# A nanobody against a Buddleja alternifolia gag domain-containing protein

The starting design is a 117-residue nanobody that lies along a helical stretch of its target, a retrotransposon gag domain-containing protein from Buddleja alternifolia. All structures and binding effects here are computed, not measured.

Target: MQNFEFHFASKRKYAKSITHLFGIRQKDDENLRSFVDHFNDEALDVQGLTNEIKINLMINVLKMGPFANALIRGRPFDMEKLMVVAQKYIYVEEINELKREGRRVQKQLKDKAPETNQS

Starting design: QVQLQESGGGLVEAGGSLRLSCLGSGLPFGLYSMGWFRQAPGKEREFVASISTDGSITNYADSVKGRFTISRDNAKNTVYLQMSSLKPEDTAVYYCAGRRFRRESVWGQGTQVTVSS

Structure prediction before any mutation:
């Protein structure tokens, strides 16, 4: 009832806005947190967007990878659960970058001196 | 200015405990994934523990599992590392680090932990 009339009013504004969401494709070099934050921010401006539609759109515009696969296999019923899954994959990416940064420092030291094995 | 400052390092006997703190300033702390790393002389800087932005996910290096606990208090802009059952091989400079998307990583200056036998 209310949702149907709301959808009519939002449909003119919504059709333009949903096309915009398709343009927010995750780029090959875009980390997951940046994409998820950007997508969620843009989705706030789309009225009448159900959780189901929003989740489907996100899966469509994500690059292939562990997060996209997790959503396809274990599709969340709402955005709160989707964000729980997303934060896990975002966290892993962020920690992996810290690990890579630490290795780059050690590699520079190795290039100046022989490697010391301390395993 | 965005800064991380470690504290709580010192000399402790083997089998003892120590709690490290990492205070963040000038940054929206709850948006950062945080980690502790350590580096002994002549060794690579190695991962110790990490914690997600809201504290709900933690990970540990195998060498410290069951002995160390990472936690955070975002209201105080602080990450903690509770270390117990310390061994001489835990001797290192311990660094706090944080990462947020599209921002440079932030590293602290380090705090020395020395475990005597």
């Amino acid at each position: 009832m209310q949702n149907f009339e709301f959808h009519f009013a939002s449909k003119r504004k919504y059709a333009k806005s949903i096309t915009h969401l398709f343009g927010i494709r995750q780029k090959d070099d875009e980390n997951l947190r940046s994409f998820v934050d950007h997508f969620n921010d843009e989705a706030l401006d789309v009225q009448g967007l159900t959780n189901e539609i929003k989740i489907n759109l996100m899966i469509n515009v994500l690059k292939m990878g562990p997060f996209a696969n997790a959503l396809i296999r274990g599709r969340p019923f709402d955005m709160e659960k989707l964000m729980v899954v997303a934060q896990k994959y975002i966290y892993v990416e962020e920690i992996n970058e810290l690990k890579r940064e630490g290795r780059r420092v050690q590699k520079q030291l190795k290039d100046k001196a022989p490697e010391t094995n301390q395993s | 200015q965005v800064q991380l400052q470690e504290s709580g390092g010192g000399l402790v006997e083997a089998g003892g405990s120590l709690r490290l703190s990492c205070l963040g300033s000038g940054l929206p702390f709850g948006l950062y994934s945080m980690g502790w790393f350590r580096q002994a002389p002549g060794k690579e800087r190695e991962f110790v523990a990490s914690i997600s932005t809201d504290g709900s996910i933690t990970n540990y290096a195998d060498s410290v599992k069951g002995r160390f606990t990472i936690s955070r208090d975002n209201a105080k802009n602080t990450v903690y590392l509770q270390m117990s059952s310390l061994k001489p091989e835990d001797t290192a400079v311990y660094y706090c680090a944080g990462r947020r998307f599209r921002r440079e990583s932030v590293w602290g200056q380090g705090t020395q932990v020395t475990v005597s036998s």

Numbering is sequential along each chain, not by an antibody scheme. CDR2 residues S50, S52, I57 and N59 gather around target Y91, while S33 in CDR1 hydrogen-bonds to target E94. Framework F37, F47 and W107 cover target I95, L98 and K99. In CDR3, A97 and R99 also meet target L98, and S105 hydrogen-bonds to target E101.

## CDR2 and CDR3 along the helix

The first variant pairs S52R with S105T, and predicted binding is weaker. No reliable pose emerges. Arginine may crowd target Y91 or repel nearby K88, while threonine could disturb the bond to target E101.

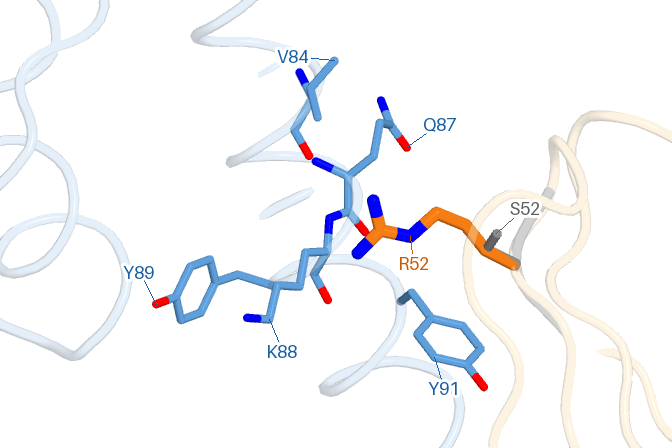
S52R overlaid on the earlier pose near target K88 and Y91, with the old side chain gray, the new one orange and target residues blue. Dashes in these pictures mark polar contacts in a single prediction; the discussion ignores those that don't recur across predictions.

S50D, R99K and S105D together also weaken predicted binding, leaving the pose uncertain. S50 both packs against and hydrogen-bonds to target Y91, a snug spot that may not suit a charge. D105 would face the similarly negative target E101.

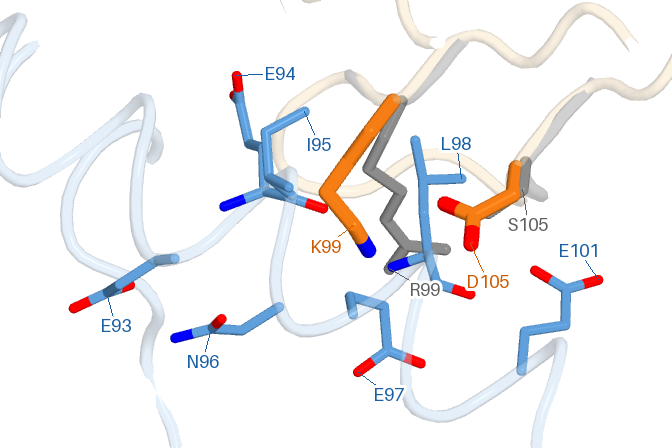
R99K and S105D overlaid on the earlier pose near target E94, E97, L98 and E101.

With S52I and R99I, predicted binding is stronger. I52 keeps target Y91 and adds Q87. I99 covers target E94, E97 and L98 as arginine did, suggesting that packing here needs no positive charge. Binder I51 gains a backbone hydrogen bond to target Y91, though the bonds to target E101 disappear. Both edits carry forward in the best design so far.

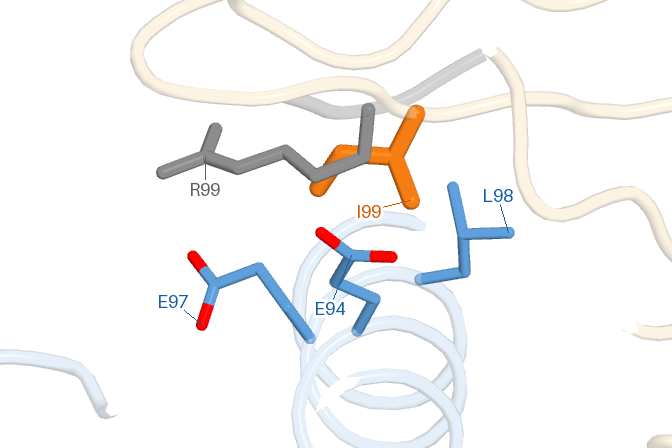
R99I beside target E94, E97 and L98.

## The loop contacts around Y91 and L98

Predicted binding is much weaker with N59F, F101N and S105G, and the model cannot place the binder reliably. Phenylalanine cannot reproduce N59's hydrogen bond to target Y91, and CDR3 loses the ring that rested on target R33 and S34. Either change could matter.

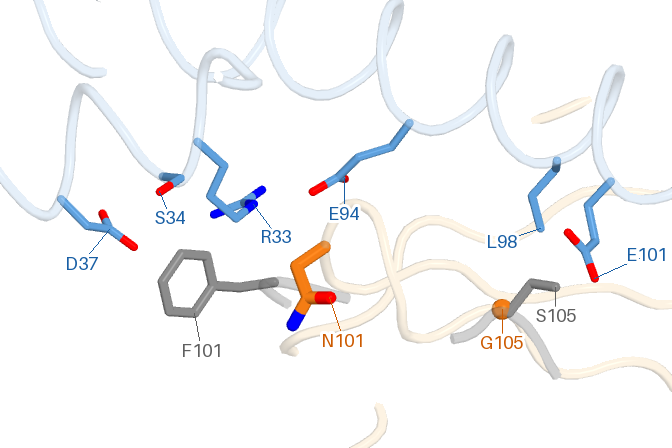
F101N and S105G overlaid on the earlier pose near target R33, S34, L98 and E101.

Combining I51V in CDR2 with G98N and S105D in CDR3 gives weaker predicted binding. The pose shifts: V51 only grazes target Y91, where I51 had a backbone bond, and neither N98 nor D105 holds a steady contact. New contacts with target K88 and Y91 apparently fail to offset losses at E94, K99 and Q106.

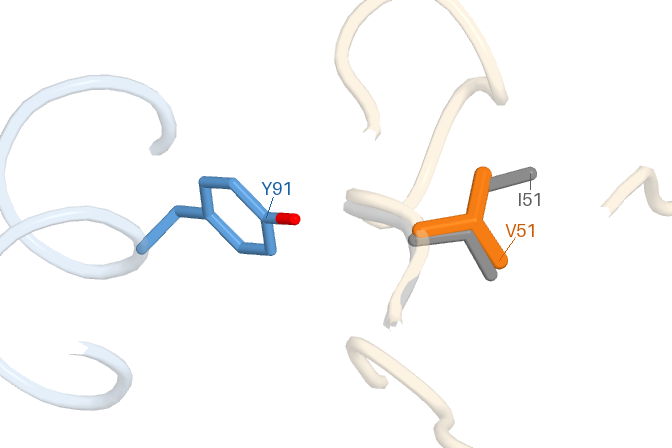
I51V beside target Y91, with the old binder overlaid on the new pose.

Next come S50F, N59G and I99R, for which predicted binding is far weaker. No dependable pose remains. The CDR2 edits remove side chains that hydrogen-bond to target Y91, and one adds a bulky ring. Arginine at 99 was compatible with the starting pose, so CDR2 seems the likelier cause.

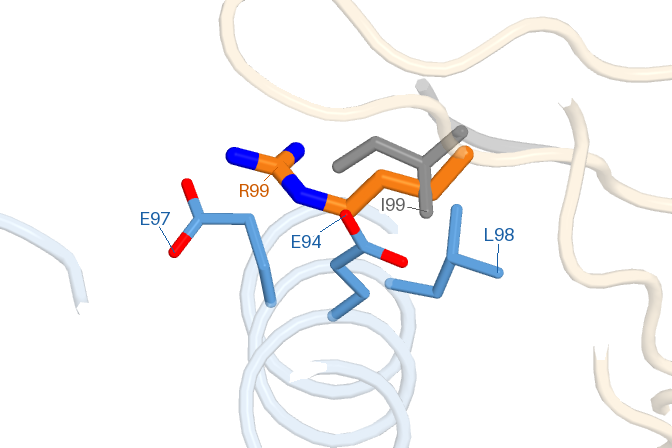
I99R overlaid on the earlier pose near target E94, E97 and L98.

## CDR1, the base of CDR3 and their neighbors

S33T with A97Q makes predicted binding much weaker, with no clear placement. Threonine could in principle keep S33's bond to target E94, but adds a branch. Glutamine puts a longer, polar group where alanine met the hydrophobic target L98.

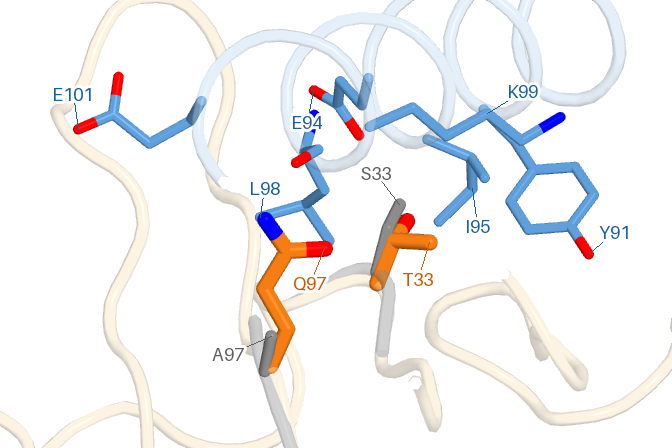
S33T and A97Q overlaid on the earlier pose near target E94, I95 and L98.

For S33F, I52V and F101M, predicted binding is again far weaker and the pose unresolved. F33 cannot hydrogen-bond to target E94, V52 offers less surface to target Q87 and Y91, and M101 replaces the flat ring against target R33 with a flexible chain.

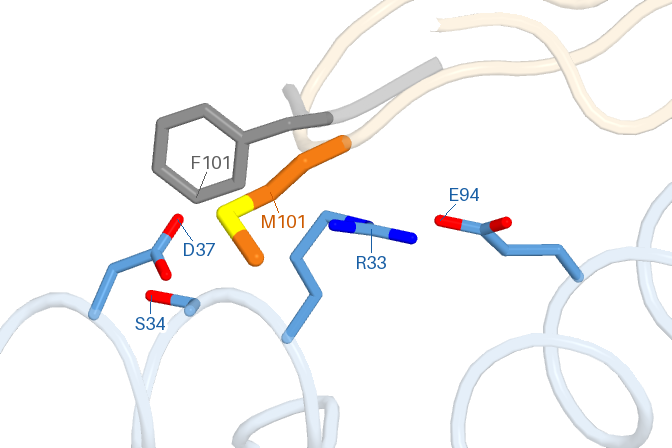
F101M overlaid on the earlier pose near target R33 and S34.

A variant with S50V, I99K and S105L has much weaker predicted binding and no trustworthy pose. Valine lacks the hydroxyl that S50 offers target Y91. Lysine might seem suited to target E94 and E97, but any attraction fails to rescue this combination, which also adds bulk near target E101.

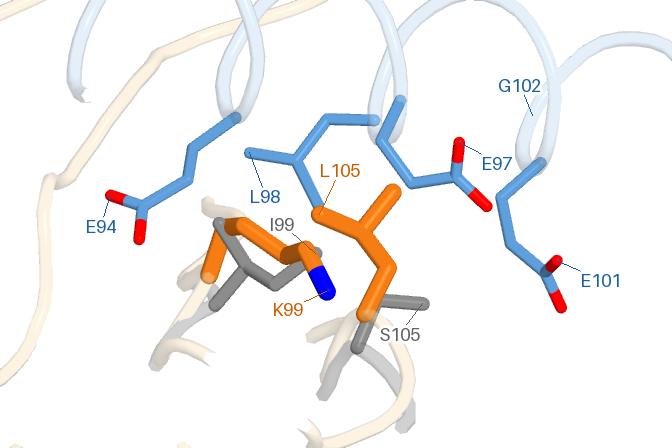
I99K and S105L overlaid on the earlier pose near target E94, E97, L98 and E101.

Predicted binding becomes far weaker with I52G, A97N and R100L, and the placement is unclear. Glycine removes side-chain packing on target Q87 and Y91, and asparagine brings a polar group up to target L98. R100 in CDR3 only brushed target E94, so contacts say little about its role.

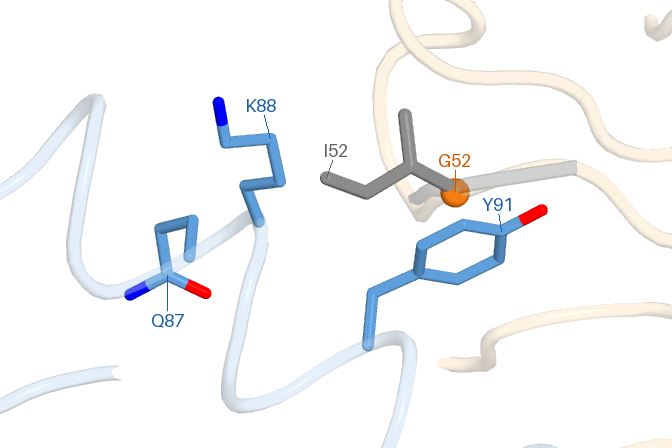
I52G overlaid on the earlier pose near target Q87, K88 and Y91.

S33F, I57W and S105V likewise yield much weaker predicted binding, without a settled pose. Besides removing the bond to target E94, they put large rings on both sides of target Y91, where space may be limited.

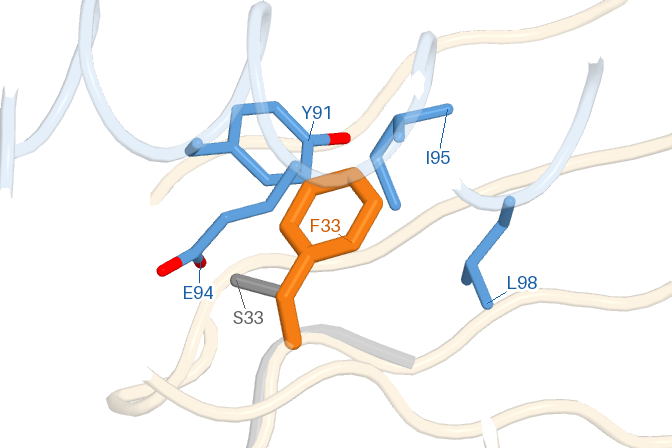
S33F overlaid on the earlier pose near target Y91 and E94.

## The CDR2 flank and the CDR3 loop

I57L, N59D and G98L give stronger predicted binding. L57 keeps the packing on target K88 and Y91, D59 has a backbone hydrogen bond to Y91, and binder L98 merely grazes target L98. Binder R103 now packs against target N31 and S105 regains its bond to target E101, while S33 trades its bond to target E94 for packing on Y91. The gain may come from these scattered adjustments. All three edits join the best design so far.

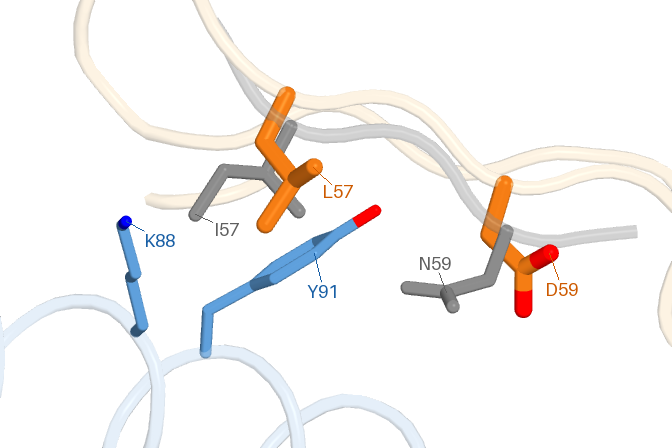
I57L and N59D beside target K88 and Y91.

With I51A, L57F and R103Y, predicted binding is weaker. Position 51 stays marginal, and F57 keeps target Y91 but loses K88. Y103 spreads across target N31, E93 and E97, yet gives up arginine's hydrogen bond to the backbone of target D29. Its broader packing seems not to repay the losses.

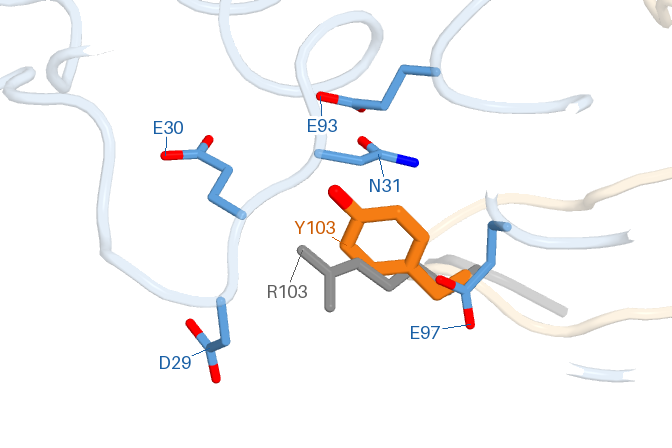
R103Y near target D29, N31, E93 and E97.

The CDR3 edits A97F, R103Q and S105T weaken predicted binding too. F97 adds target I95 to its contact with L98, and binder D59 gains a salt bridge to target K99. However, Q103 loses the bond to target D29, and neither T105 nor W107 hydrogen-bonds to target E101. Those polar links may matter more than the added contacts.

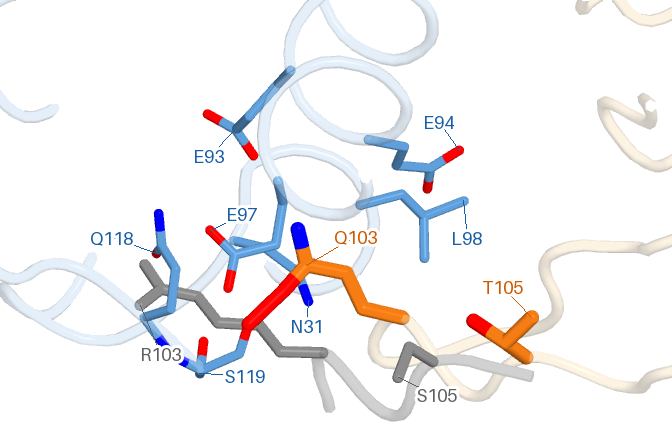
R103Q and S105T near target N31, E94, E97 and L98.

Predicted binding is much weaker for S33D with L98M, and no convincing pose forms. Binder position 98 had little contact to lose. S33 packed against target Y91, and aspartate there would sit near the negative target E94, making repulsion plausible.

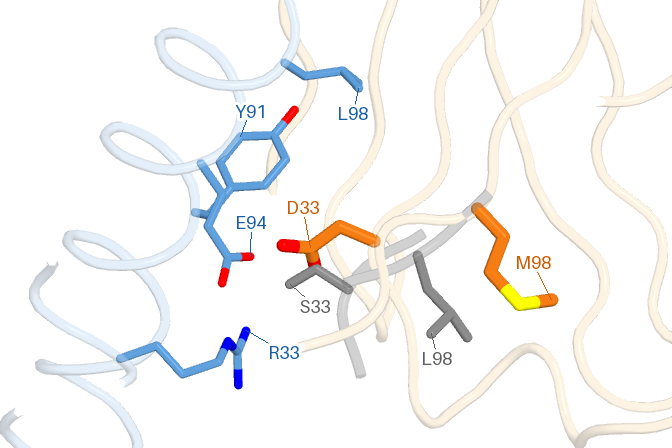
S33D and L98M overlaid on the earlier pose near target Y91, E94 and L98.

I52S, L98S and R102G make predicted binding stronger. Their own contacts do not explain it: S52 keeps only target Y91, S98 still grazes target L98, and G102 loses arginine's light touch on target N31 and S34. The pose shifts, bringing F101 onto target N31 and R100 against target R33 despite their like charges. Smaller residues may let CDR3 settle differently. These edits carry forward.

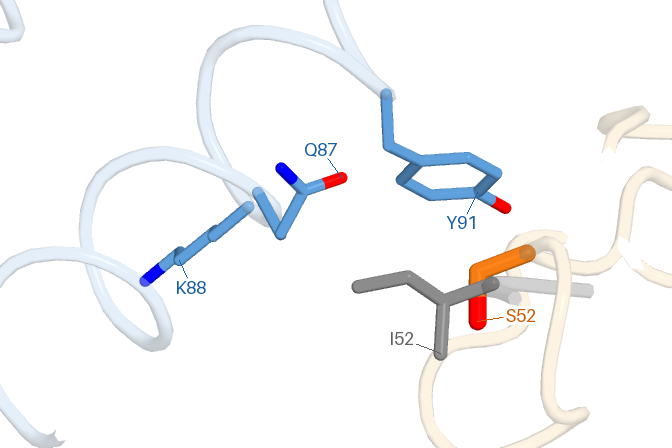
I52S near target Q87, K88 and Y91.

S50L, R100Y and F101N leave predicted binding far weaker and the pose undetermined. Tyrosine removes the like-charge pairing with target R33. But leucine sacrifices S50's hydroxyl, and asparagine is unlikely to match F101's packing across target N31, R33, E93, E94 and E97.

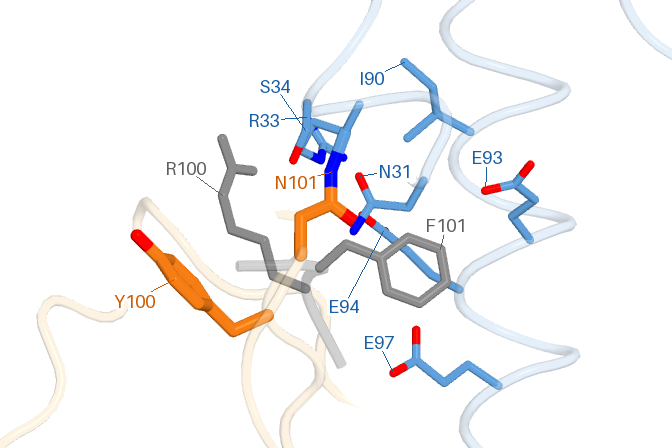
F101N and R100Y overlaid on the earlier pose near target R33, E93, E94 and E97.

## The whole interface

The best design overall carries I57L, N59D, G98S, R99I and R102G, with position 52 back to serine. Its predicted binding is much stronger than the starting design's, and its interface is modelled with confidence.

Final design: QVQLQESGGGLVEAGGSLRLSCLGSGLPFGLYSMGWFRQAPGKEREFVASISTDGSLTDYADSVKGRFTISRDNAKNTVYLQMSSLKPEDTAVYYCASIRFGRESVWGQGTQVTVSS

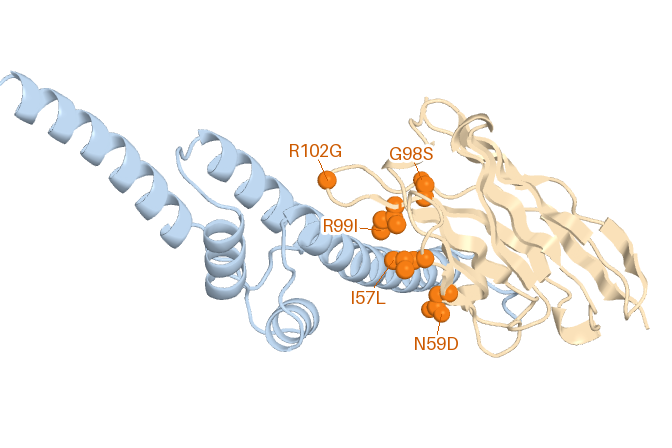
The final complex, with the target pale blue, the binder pale orange and side chains that differ from the start as orange spheres.

## What this target wants

Every variant combines edits, so preferences at single positions are inferences. Around target Y91, the predictions favor a small hydrogen-bonding serine at binder position 50 and an aliphatic residue at 57, with serine or isoleucine acceptable at 52.

Along target I95, L98 and K99, they favor hydrophobic cover from A97, I99 and the unedited framework aromatics F37, F47 and W107. S105 and W107 supply hydrogen bonds to target E101, and framework E44 forms a salt bridge with target R103. Binder F101 provides a broad ring between target R33 and the acidic E93, E94 and E97.

The predictions argue against replacing binder S33, S50, F101 or S105, since every variant that does so fares worse. They also disfavor large rings at 57, polar amides at 97 and acidic side chains facing target E94 or E101.